# Antibody changes against an ArsR/SmtB family regulator

The target is a metalloregulator ArsR/SmtB family transcription factor from Paracoccaceae.

Target sequence: MGTHERHLKVEEAKANGQVSFENEIPAISRFLKSISHEGRLQILCHLSSGEKTVGELEALLGVRQAAVSQQLSRLRNDGLVQCRRSGKSIIYRLKRQECSEQLGALHHFLGKDQG

Starting Fv, each chain numbered sequentially: VH: EVQLVESGGGLIQPGGSLRLSCVVSGFTVSDPSMSWIRQAPGKGLEWVSVISLLDPPKYADSVKGRFTISRDSSQNTLYLQMNSLRAEDTAVYYCAREEWVIDAWGQGTLVTVSS VL: DIQMTQSPSPLSASVGDRVTITCQASQDVFRNLNWYQQKPGKAPKLLIHDATSLQAGVPSRFSGSGSGTDFTFTISSLQPEDIATYYCQQNFSVPYTFGGGTKVEIK

Here is the predicted structure of the unmutated complex.
């Protein structure tokens, strides 16, 4: 069941208001560009287990706060994380819940193939 | 106790200007994001503006260039400066606190723009 | 902008009925979807945040489900004090748009 069945599934998704793969390419590209940086990928992985302060992320990554804050600013602008103040700290969480599943899928295919 | 109290609404002619105030207590006005939401008589809720912890203020297209959101930590007050008012700006204006989501609202202040 | 489509509107039901309101986003908002209750003459009140999470102090007869673009709000057994207009709102992307509202009336 080849090209005809795939064509029917795409048309059905469009009719139901679902985004086709072709319409998803710009969003997928923006996501891949955001996670292609080692520090941003690590931040997203840590946030997949729950919200964290900038200080906690600094400790987990083993880098200076300025470097973490710079990567967090990029992730906010890319729509992947959000922040709020709690006392003297700024706390971050994922804005895109499926991000953790997407990272898990990449680890499954890329990490296993290399190791 | 978290409280948000709006004031400064009233009757104004088209083209006029008005400044709304929202005095908050139980939290510091500059810690969370703060929003203005409006509701025309008998109509639904419309998001107007947000002032964020780390990002520049944002506005609905219908008010951009005419309205300015600001806050003053010394008075613990959020403001909405409304210029070039139009009949379609007639609404109850709500002040709202946004930690991760809008979780507290004032009772609103009525702005009526009519000849 | 992300359009939020609510249905039904309006809705009439009897005390004790299960009430279901749906909300559809024009784009994926993931779980960034909230439900508000507004009684006549009053400010809105948060009931459900992050699609499914019950706000503290809100009765357990209220619930939310869904993610992505299709969301459902349920009152398991309608009470007289539940007469209100209910709004969904996405807070994924500015402008943080609201649904058109669902006015729930008793009988």
């Amino acid at each position: 069941m080849g090209t005809h069945e795939r064509h029917l599934k795409v048309e059905e998704a469009k009719a139901n208001g679902q985004v086709s793969f072709e319409n998803e390419i710009p969003a997928i590209s923006r996501f891949l560009k955001s996670i292609s940086h080692e520090g941003r990928l690590q931040i997203l992985c840590h946030l997949s287990s729950g919200e964290k302060t900038v200080g906690e992320l600094e400790a987990l990554l083993g880098v200076r706060q300025a470097a973490v804050s710079q990567q967090l600013s990029r992730l906010r602008n890319d729509g992947l994380v959000q922040c709020r103040r709690s006392g003297k700290s700024i706390i971050y969480r994922l804005k895109r819940q499926e991000c953790s599943e997407q990272l898990g899928a990449l680890h499954h295919f890329l990490g296993k193939d290399q190791g | 106790e978290v409280q948000l109290v709006e004031s400064g609404g009233g009757l104004i002619q088209p083209g006029g200007s008005l400044r709304l105030s929202c005095v908050v207590s139980g939290f510091t006005v500059s810690d969370p994001s703060m929003s203005w939401i409006r509701q025309a008589p008998g109509k639904g809720l419309e998001w107007v503006s947000v002032i964020s912890l780390l990002d520049p203020p944002k506005y609905a297209d219908s008010v951009k260039g005419r309205f300015t959101i600001s806050r003053d930590s010394s008075q613990n007050t959020l403001y909405l400066q409304m210029n070039s008012l139009r009949a379609e700006d007639t609404a109850v204006y709500y002040c709202a606190r946004e930690e991760w989501v809008i979780d507290a609202w004032g009772q609103g202040t009525l702005v009526t723009v009519s000849s | 902008d992300i359009q939020m489509t609510q249905s039904p509107s309006p809705l009439s039901a009897s005390v004790g009925d299960r009430v279901t309101i749906t909300c559809q986003a024009s784009q994926d908002v993931f779980r960034n979807l909230n439900w508000y209750q507004q009684k006549p003459g009053k400010a809105p009140k948060l009931l459900i945040h992050d699609a499914t999470s019950l706000q503290a102090g809100v009765p357990s007869r209220f619930s939310g489900s869904g993610s992505g673009t299709d969301f459902t709000f349920t009152i398991s057994s309608l009470q007289p004090e539940d007469i209100a207009t209910y709004y969904c709102q996405q807070n994924f992307s500015v402008p943080y748009t609201f649904g058109g509202g669902t006015k729930v009336e008793i009988k």

All structures and binding effects here are computed predictions, not experimental measurements.

## The VH loops and their VL partners

Q: In trial 1, is the predicted effect of VH L53Y, VH W100V and VL D28Y on affinity positive, negative or null?

A: Strongly negative. In the starting template, VH L53 rests on target R84, R85 and I90, while VH W100 covers target Q82–R84 and I91–R93. VL D28 has no lasting contact. The variant cannot be placed reliably. Valine probably covers too little of that broad surface, though the changes cannot be separated.

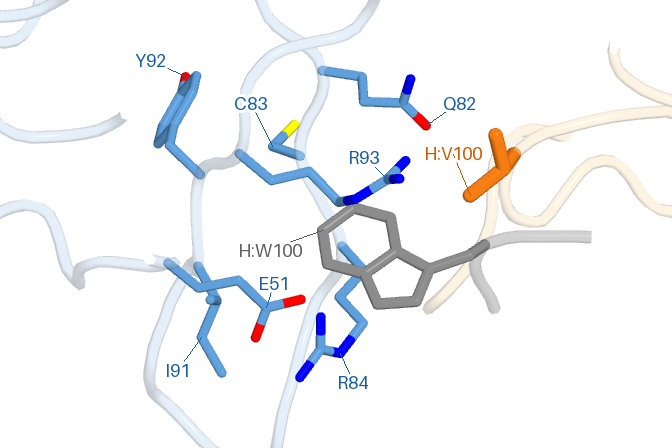
VH W100V near target Q82–R84 and I91–R93, with the old side chain gray, the new one orange and the target blue. Here and below, any dashes link polar atoms that lie close in one sampled model; some don't hold up in repeat predictions, and the text doesn't count them.

Q: If trial 2's VH L53V, VL F30I and VL Y96S were the only differences from the template, would predicted binding stay the same?

A: No, it would decrease. VL F30 lies against target R96 and E98, and VL Y96 grazes target K95. None of the replacements holds a steady contact. The binder shifts, losing the salt bridge from VH D31 to target R85 and the hydrogen bond from VL N32 to target K95. Shrinking three side chains together may leave too little support.

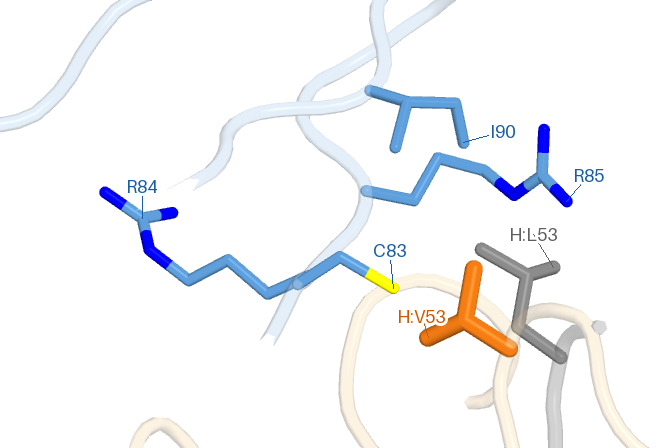
VH L53V beside target C83–R85 and I90.

Q: Is predicted binding preserved in trial 3, with VH E99Y, VH I102L and VL R31M?

A: No, it is greatly reduced. The changes remove VH E99's salt bridge to target R84 and replace VL R31, which touches target Q97. VH I102 has no stable contact to lose. No dependable pose emerges, so the cause stays open.

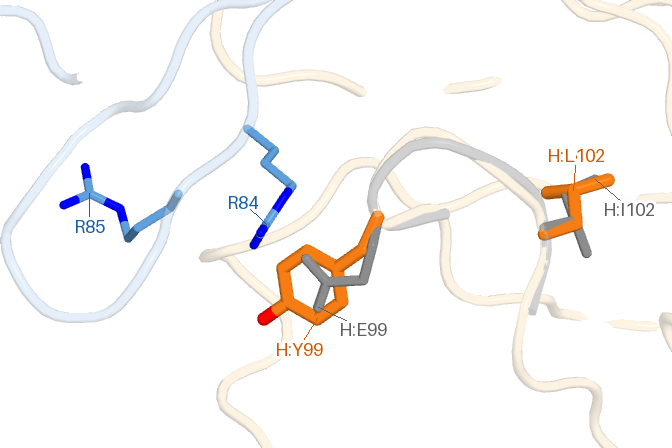
VH E99Y and I102L near target R84 and R85, overlaid on the template's pose.

Q: Does trial 4, with VH W100S, VL F30Q and VL Y96F, raise predicted binding?

A: It doesn't; it lowers it sharply, leaving no trustworthy pose. Polar side chains replace the rings that sit on the target's strands and on its R96 and E98, plausibly costing buried surface on both sides. VL Y96 has only a glancing contact at stake.

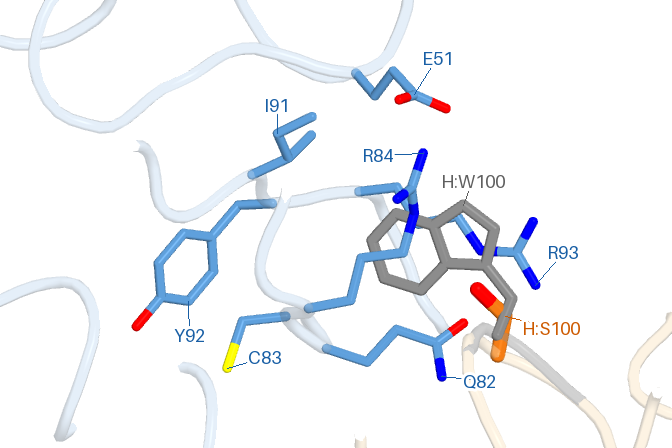
VH W100S near target Q82–R84 and I91–R93, overlaid on the template's pose.

## The VL loops and the target's strands

Q: In trial 5, which way does predicted binding move with VL Q27T, D28G and F92Y?

A: Upward, and this variant becomes the template. Previously unengaged, VL positions 27 and 28 now hydrogen-bond to the backbone of target N23, perhaps because glycine lets the loop approach closely. VL F92 contacted target K95; the tyrosine instead meets target A27, R30 and R96, hydrogen-bonding to R30. VL R31 moves from target Q97 to a backbone bond with target E98. Together these gains seem to outweigh losses such as VH D31's salt bridge.

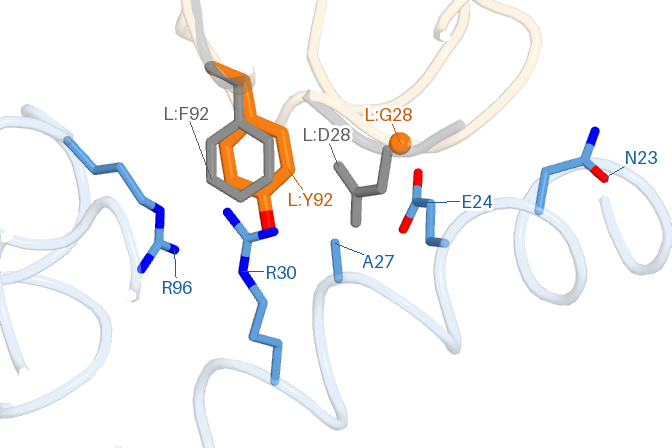
VL F92Y and D28G near target N23, A27, R30 and R96, with the old binder overlaid on the new pose.

Q: Is the predicted effect of trial 6's VH L53V, VL N91T and VL S93A positive, negative or null?

A: Positive, and all three carry forward into the template. VH V53 keeps target C83–R85 but gives up I90. VL T91 retains the backbone bond to target K95, and VL position 93 remains unengaged. These contacts do not explain the gain. VH L53V also appeared in trial 2, so its context evidently matters.

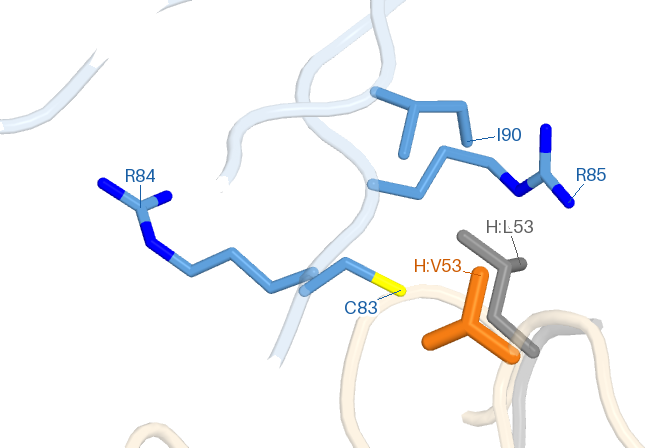
VH L53V against target C83–R85 and I90.

Q: With trial 7's VH V53I, VH E99Y and VL R31K, would predicted binding remain the same?

A: Yes, about the same, so the template stays. VH I53 reaches target I90, and VH Y99 adds a hydrogen bond to target R84, where glutamate only packed. VL K31 still holds target E98 but lacks arginine's salt bridge to target E101. Gains and losses may cancel.

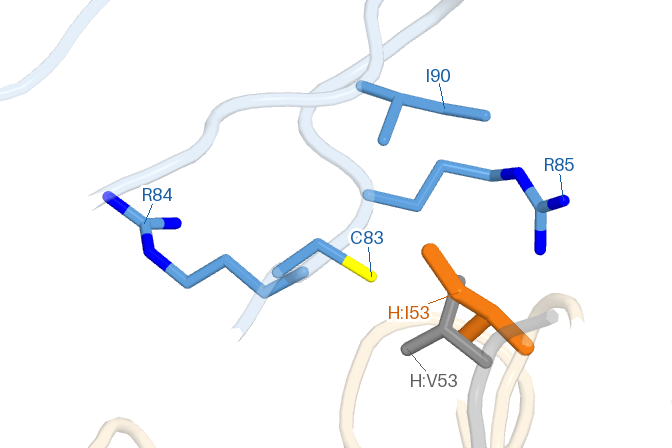
VH V53I beside target C83–R85 and I90.

Q: Does predicted binding survive trial 8's VH D31S, V53I and E98Y?

A: No, it falls steeply, and the variant finds no reliable placement. VH D31 lies against target R85 and bonds to it backbone to backbone, while VH E98 only brushes target Q82. Since VH V53I was tolerated in trial 7, suspicion falls on the lost acidic groups or the bulky tyrosine.

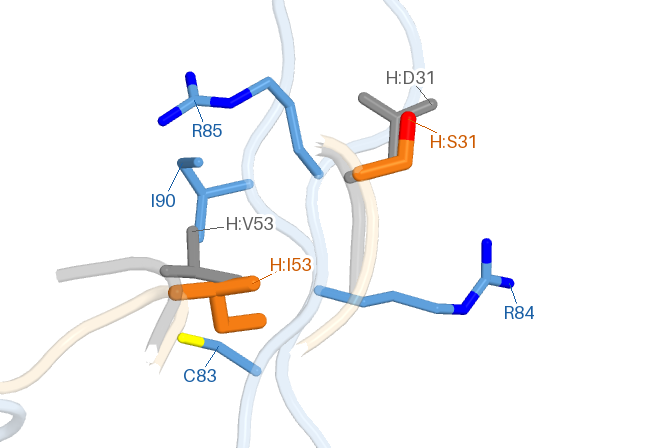
VH V53I and D31S near target C83–R85 and I90, overlaid on the template's pose.

## Both flanks of the interface

Q: Does trial 9, with VH S30D, VL N32T and VL Y92F, raise predicted binding?

A: It doesn't; binding is essentially flat, and the template stays. VH position 30 still just grazes target R85, and VL T32 keeps asparagine's contact with target R96. VL F92 loses the hydrogen bond to target R30 but still rests on A27 and R30, suggesting that the ring matters more than the hydroxyl.

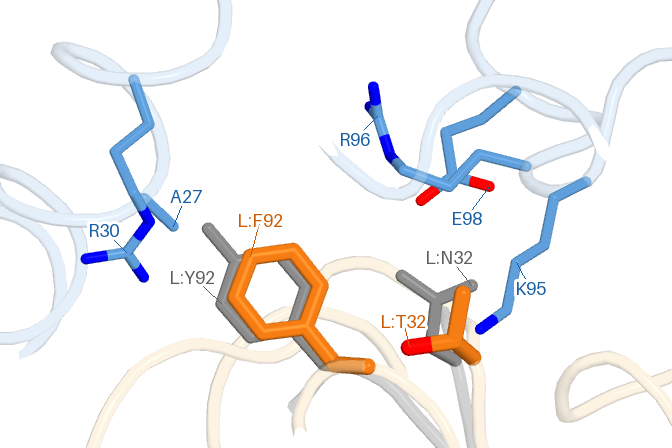
VL Y92F and N32T near target A27, R30, K95 and R96.

Q: In which direction do trial 10's VH V53L, VH L54A and VL Y92F move predicted binding?

A: Steeply downward. VH L54 spans target R76, C83 and I90, whereas alanine reaches only R76. VH L53 trades target R85 for I90, and VL F92 again loses the bond to target R30. Both other replacements occur in better-faring designs, so the lost hydrophobic packing at VH position 54 is the likeliest cause.

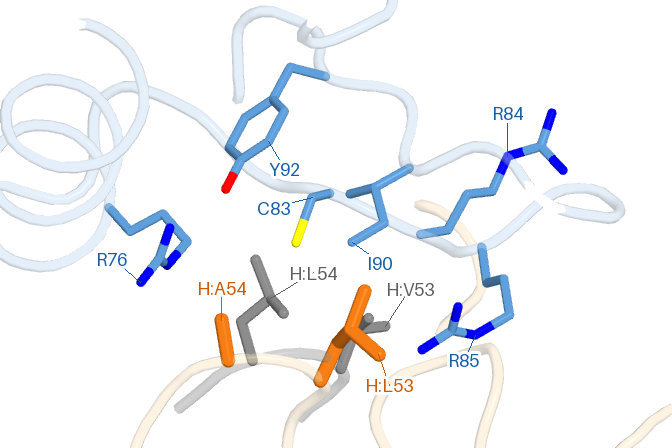
VH V53L and L54A beside target R76, C83–R85 and I90.

Q: Is the predicted effect of VH W100Y, VL F30E and VL N32Q in trial 11 positive, negative or null?

A: Strongly negative. VH Y100 hydrogen-bonds to target E51 and R84 but loses target I91 and the backbone bond to Q82. VL E30 gains a salt bridge to target R96, yet leaves I28 and sits near the like-charged target E98. VL Q32 only skims target K95 and R96, and VL T27 releases target N23. New polar bonds apparently cannot repay these losses.

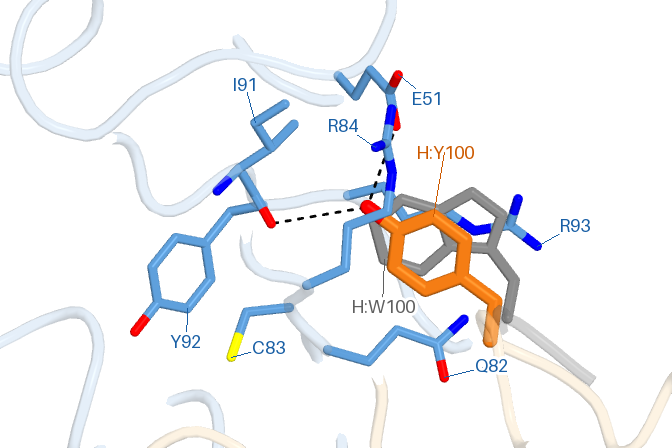
VH W100Y among target E51, Q82–R84 and I91–R93.

## Around VL position 31

Q: If trial 12's VH E98P, VL R31K and VL T91I were the only differences, would predicted binding hold steady?

A: No, it would decrease. VL K31 again lacks the bridge to target E101, and VL I91 loses the backbone bond to target K95. VH P98 loses a faint contact with target Q82, and VH W100's bond to that residue goes too. As lysine was tolerated in trial 7, proline or isoleucine may be distorting a loop.

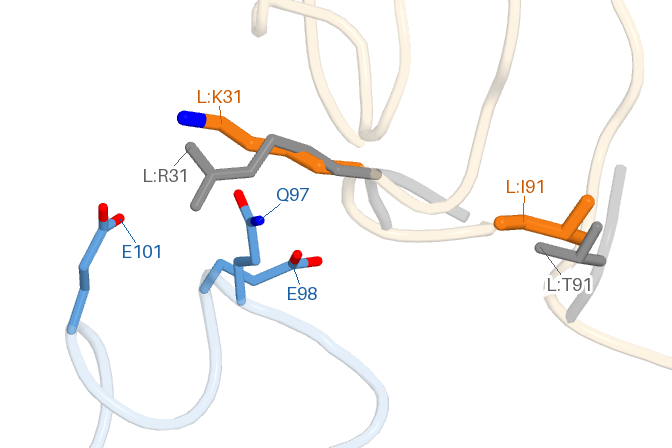
VL R31K and T91I, with target Q97, E98 and E101.

Q: Is predicted binding preserved with trial 13's VL T27Q, G28D and R31L?

A: No, it is much reduced. Restoring the starting residues at VL positions 27 and 28 removes both bonds to target N23. VL L31 touches target Q97 instead of E98 and E101, VL F30 leaves target A27 and I28, and VL Y92 leaves A27. This suggests CDR-L1 anchors the binder on the helix.

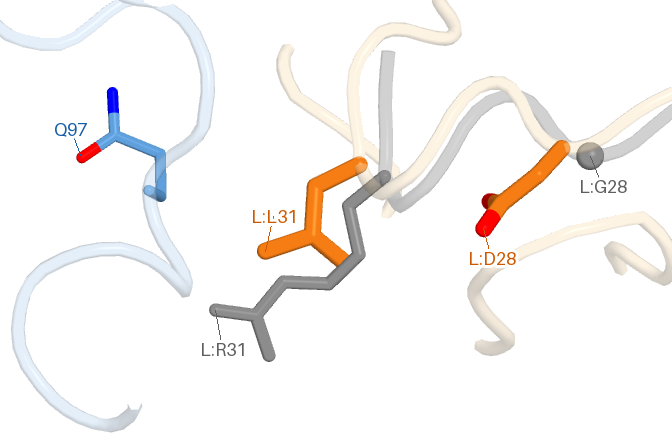
VL R31L and G28D, with target Q97 and the old binder overlaid on the new pose.

Q: Do VL R31L, N32K and Y92F raise predicted binding in trial 14?

A: They don't; they lower it. VL L31 keeps target E98 but cannot pair with E101, and VL F92 trades target R30 for R96. VL K32 gains a bond to target K95's backbone as VL T91 loses its own. Placing lysine beside the positive target K95 and R96 may also cost something.

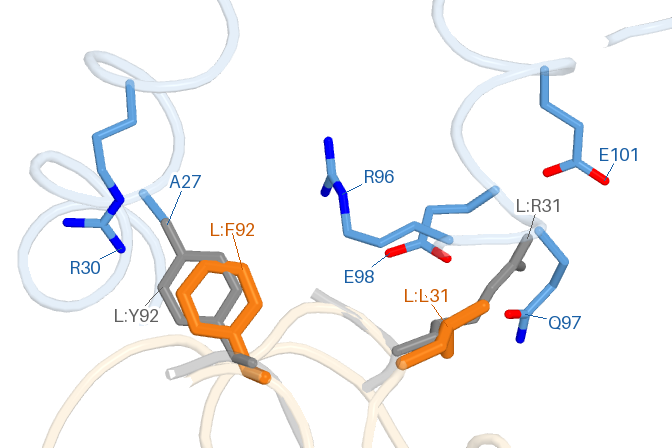
VL R31L and Y92F near target A27, R30, R96, E98 and E101.

Q: Which way does predicted binding go in trial 15, with VH D55N, VH E98P and VL R31Y?

A: Far downward, with no convincing pose. The changes remove the charges that pair VH D55 with target R76 and VL R31 with target E101, while proline constrains CDR-H3. Any of these could contribute.

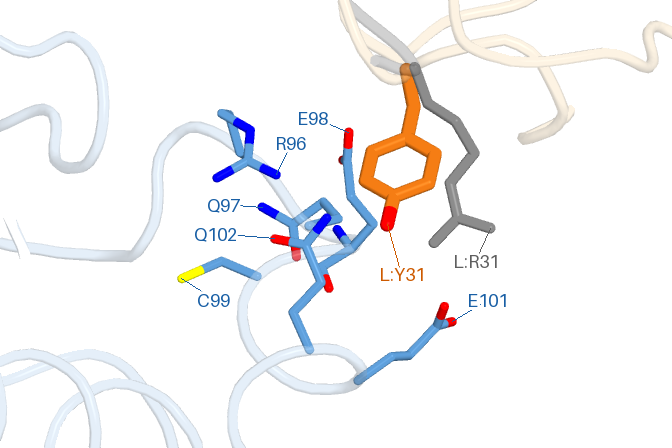
VL R31Y near target R96–E98 and E101, overlaid on the template's pose.

## The whole interface

The best design is trial 6's, carrying VH L53V and VL Q27T, D28G, N91T, F92Y and S93A. It is predicted to bind far better than the start, with moderate confidence in the modelled interface.

Final sequence: VH: EVQLVESGGGLIQPGGSLRLSCVVSGFTVSDPSMSWIRQAPGKGLEWVSVISVLDPPKYADSVKGRFTISRDSSQNTLYLQMNSLRAEDTAVYYCAREEWVIDAWGQGTLVTVSS VL: DIQMTQSPSPLSASVGDRVTITCQASTGVFRNLNWYQQKPGKAPKLLIHDATSLQAGVPSRFSGSGSGTDFTFTISSLQPEDIATYYCQQTYAVPYTFGGGTKVEIK

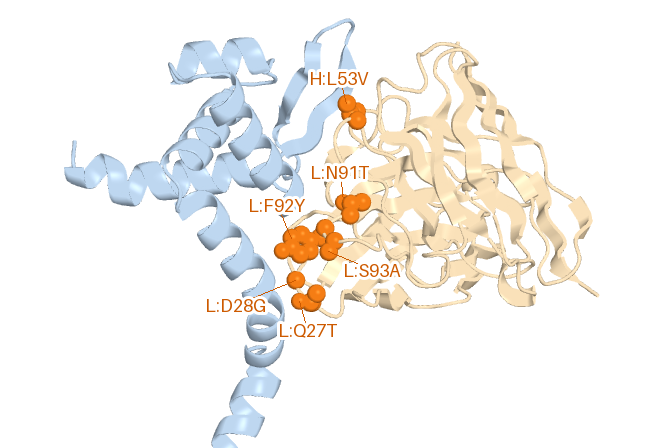
The final complex, with the target pale blue, the binder pale orange and side chains changed from the start as orange spheres.

On the target's strands, the predictions favor tryptophan at VH 100 over Q82–R84, I91 and R93, leucine at VH 54 against C83 and I90, and a branched hydrophobic residue at VH 53. They also favor retaining VH D31 and D55 beside target R85 and R76.

On the target's helices and adjoining loop, they favor VL T27 and G28 at N23, aromatic rings at VL 30 and 92 around A27, VL T91 at K95, and a positive residue at VL 31 near E98 and E101.

They disfavor shrinking VH W100 or L54, replacing VL F30, neutralizing VL R31, and putting proline or tyrosine at VH 98. Each preference is an inference from changes made in groups.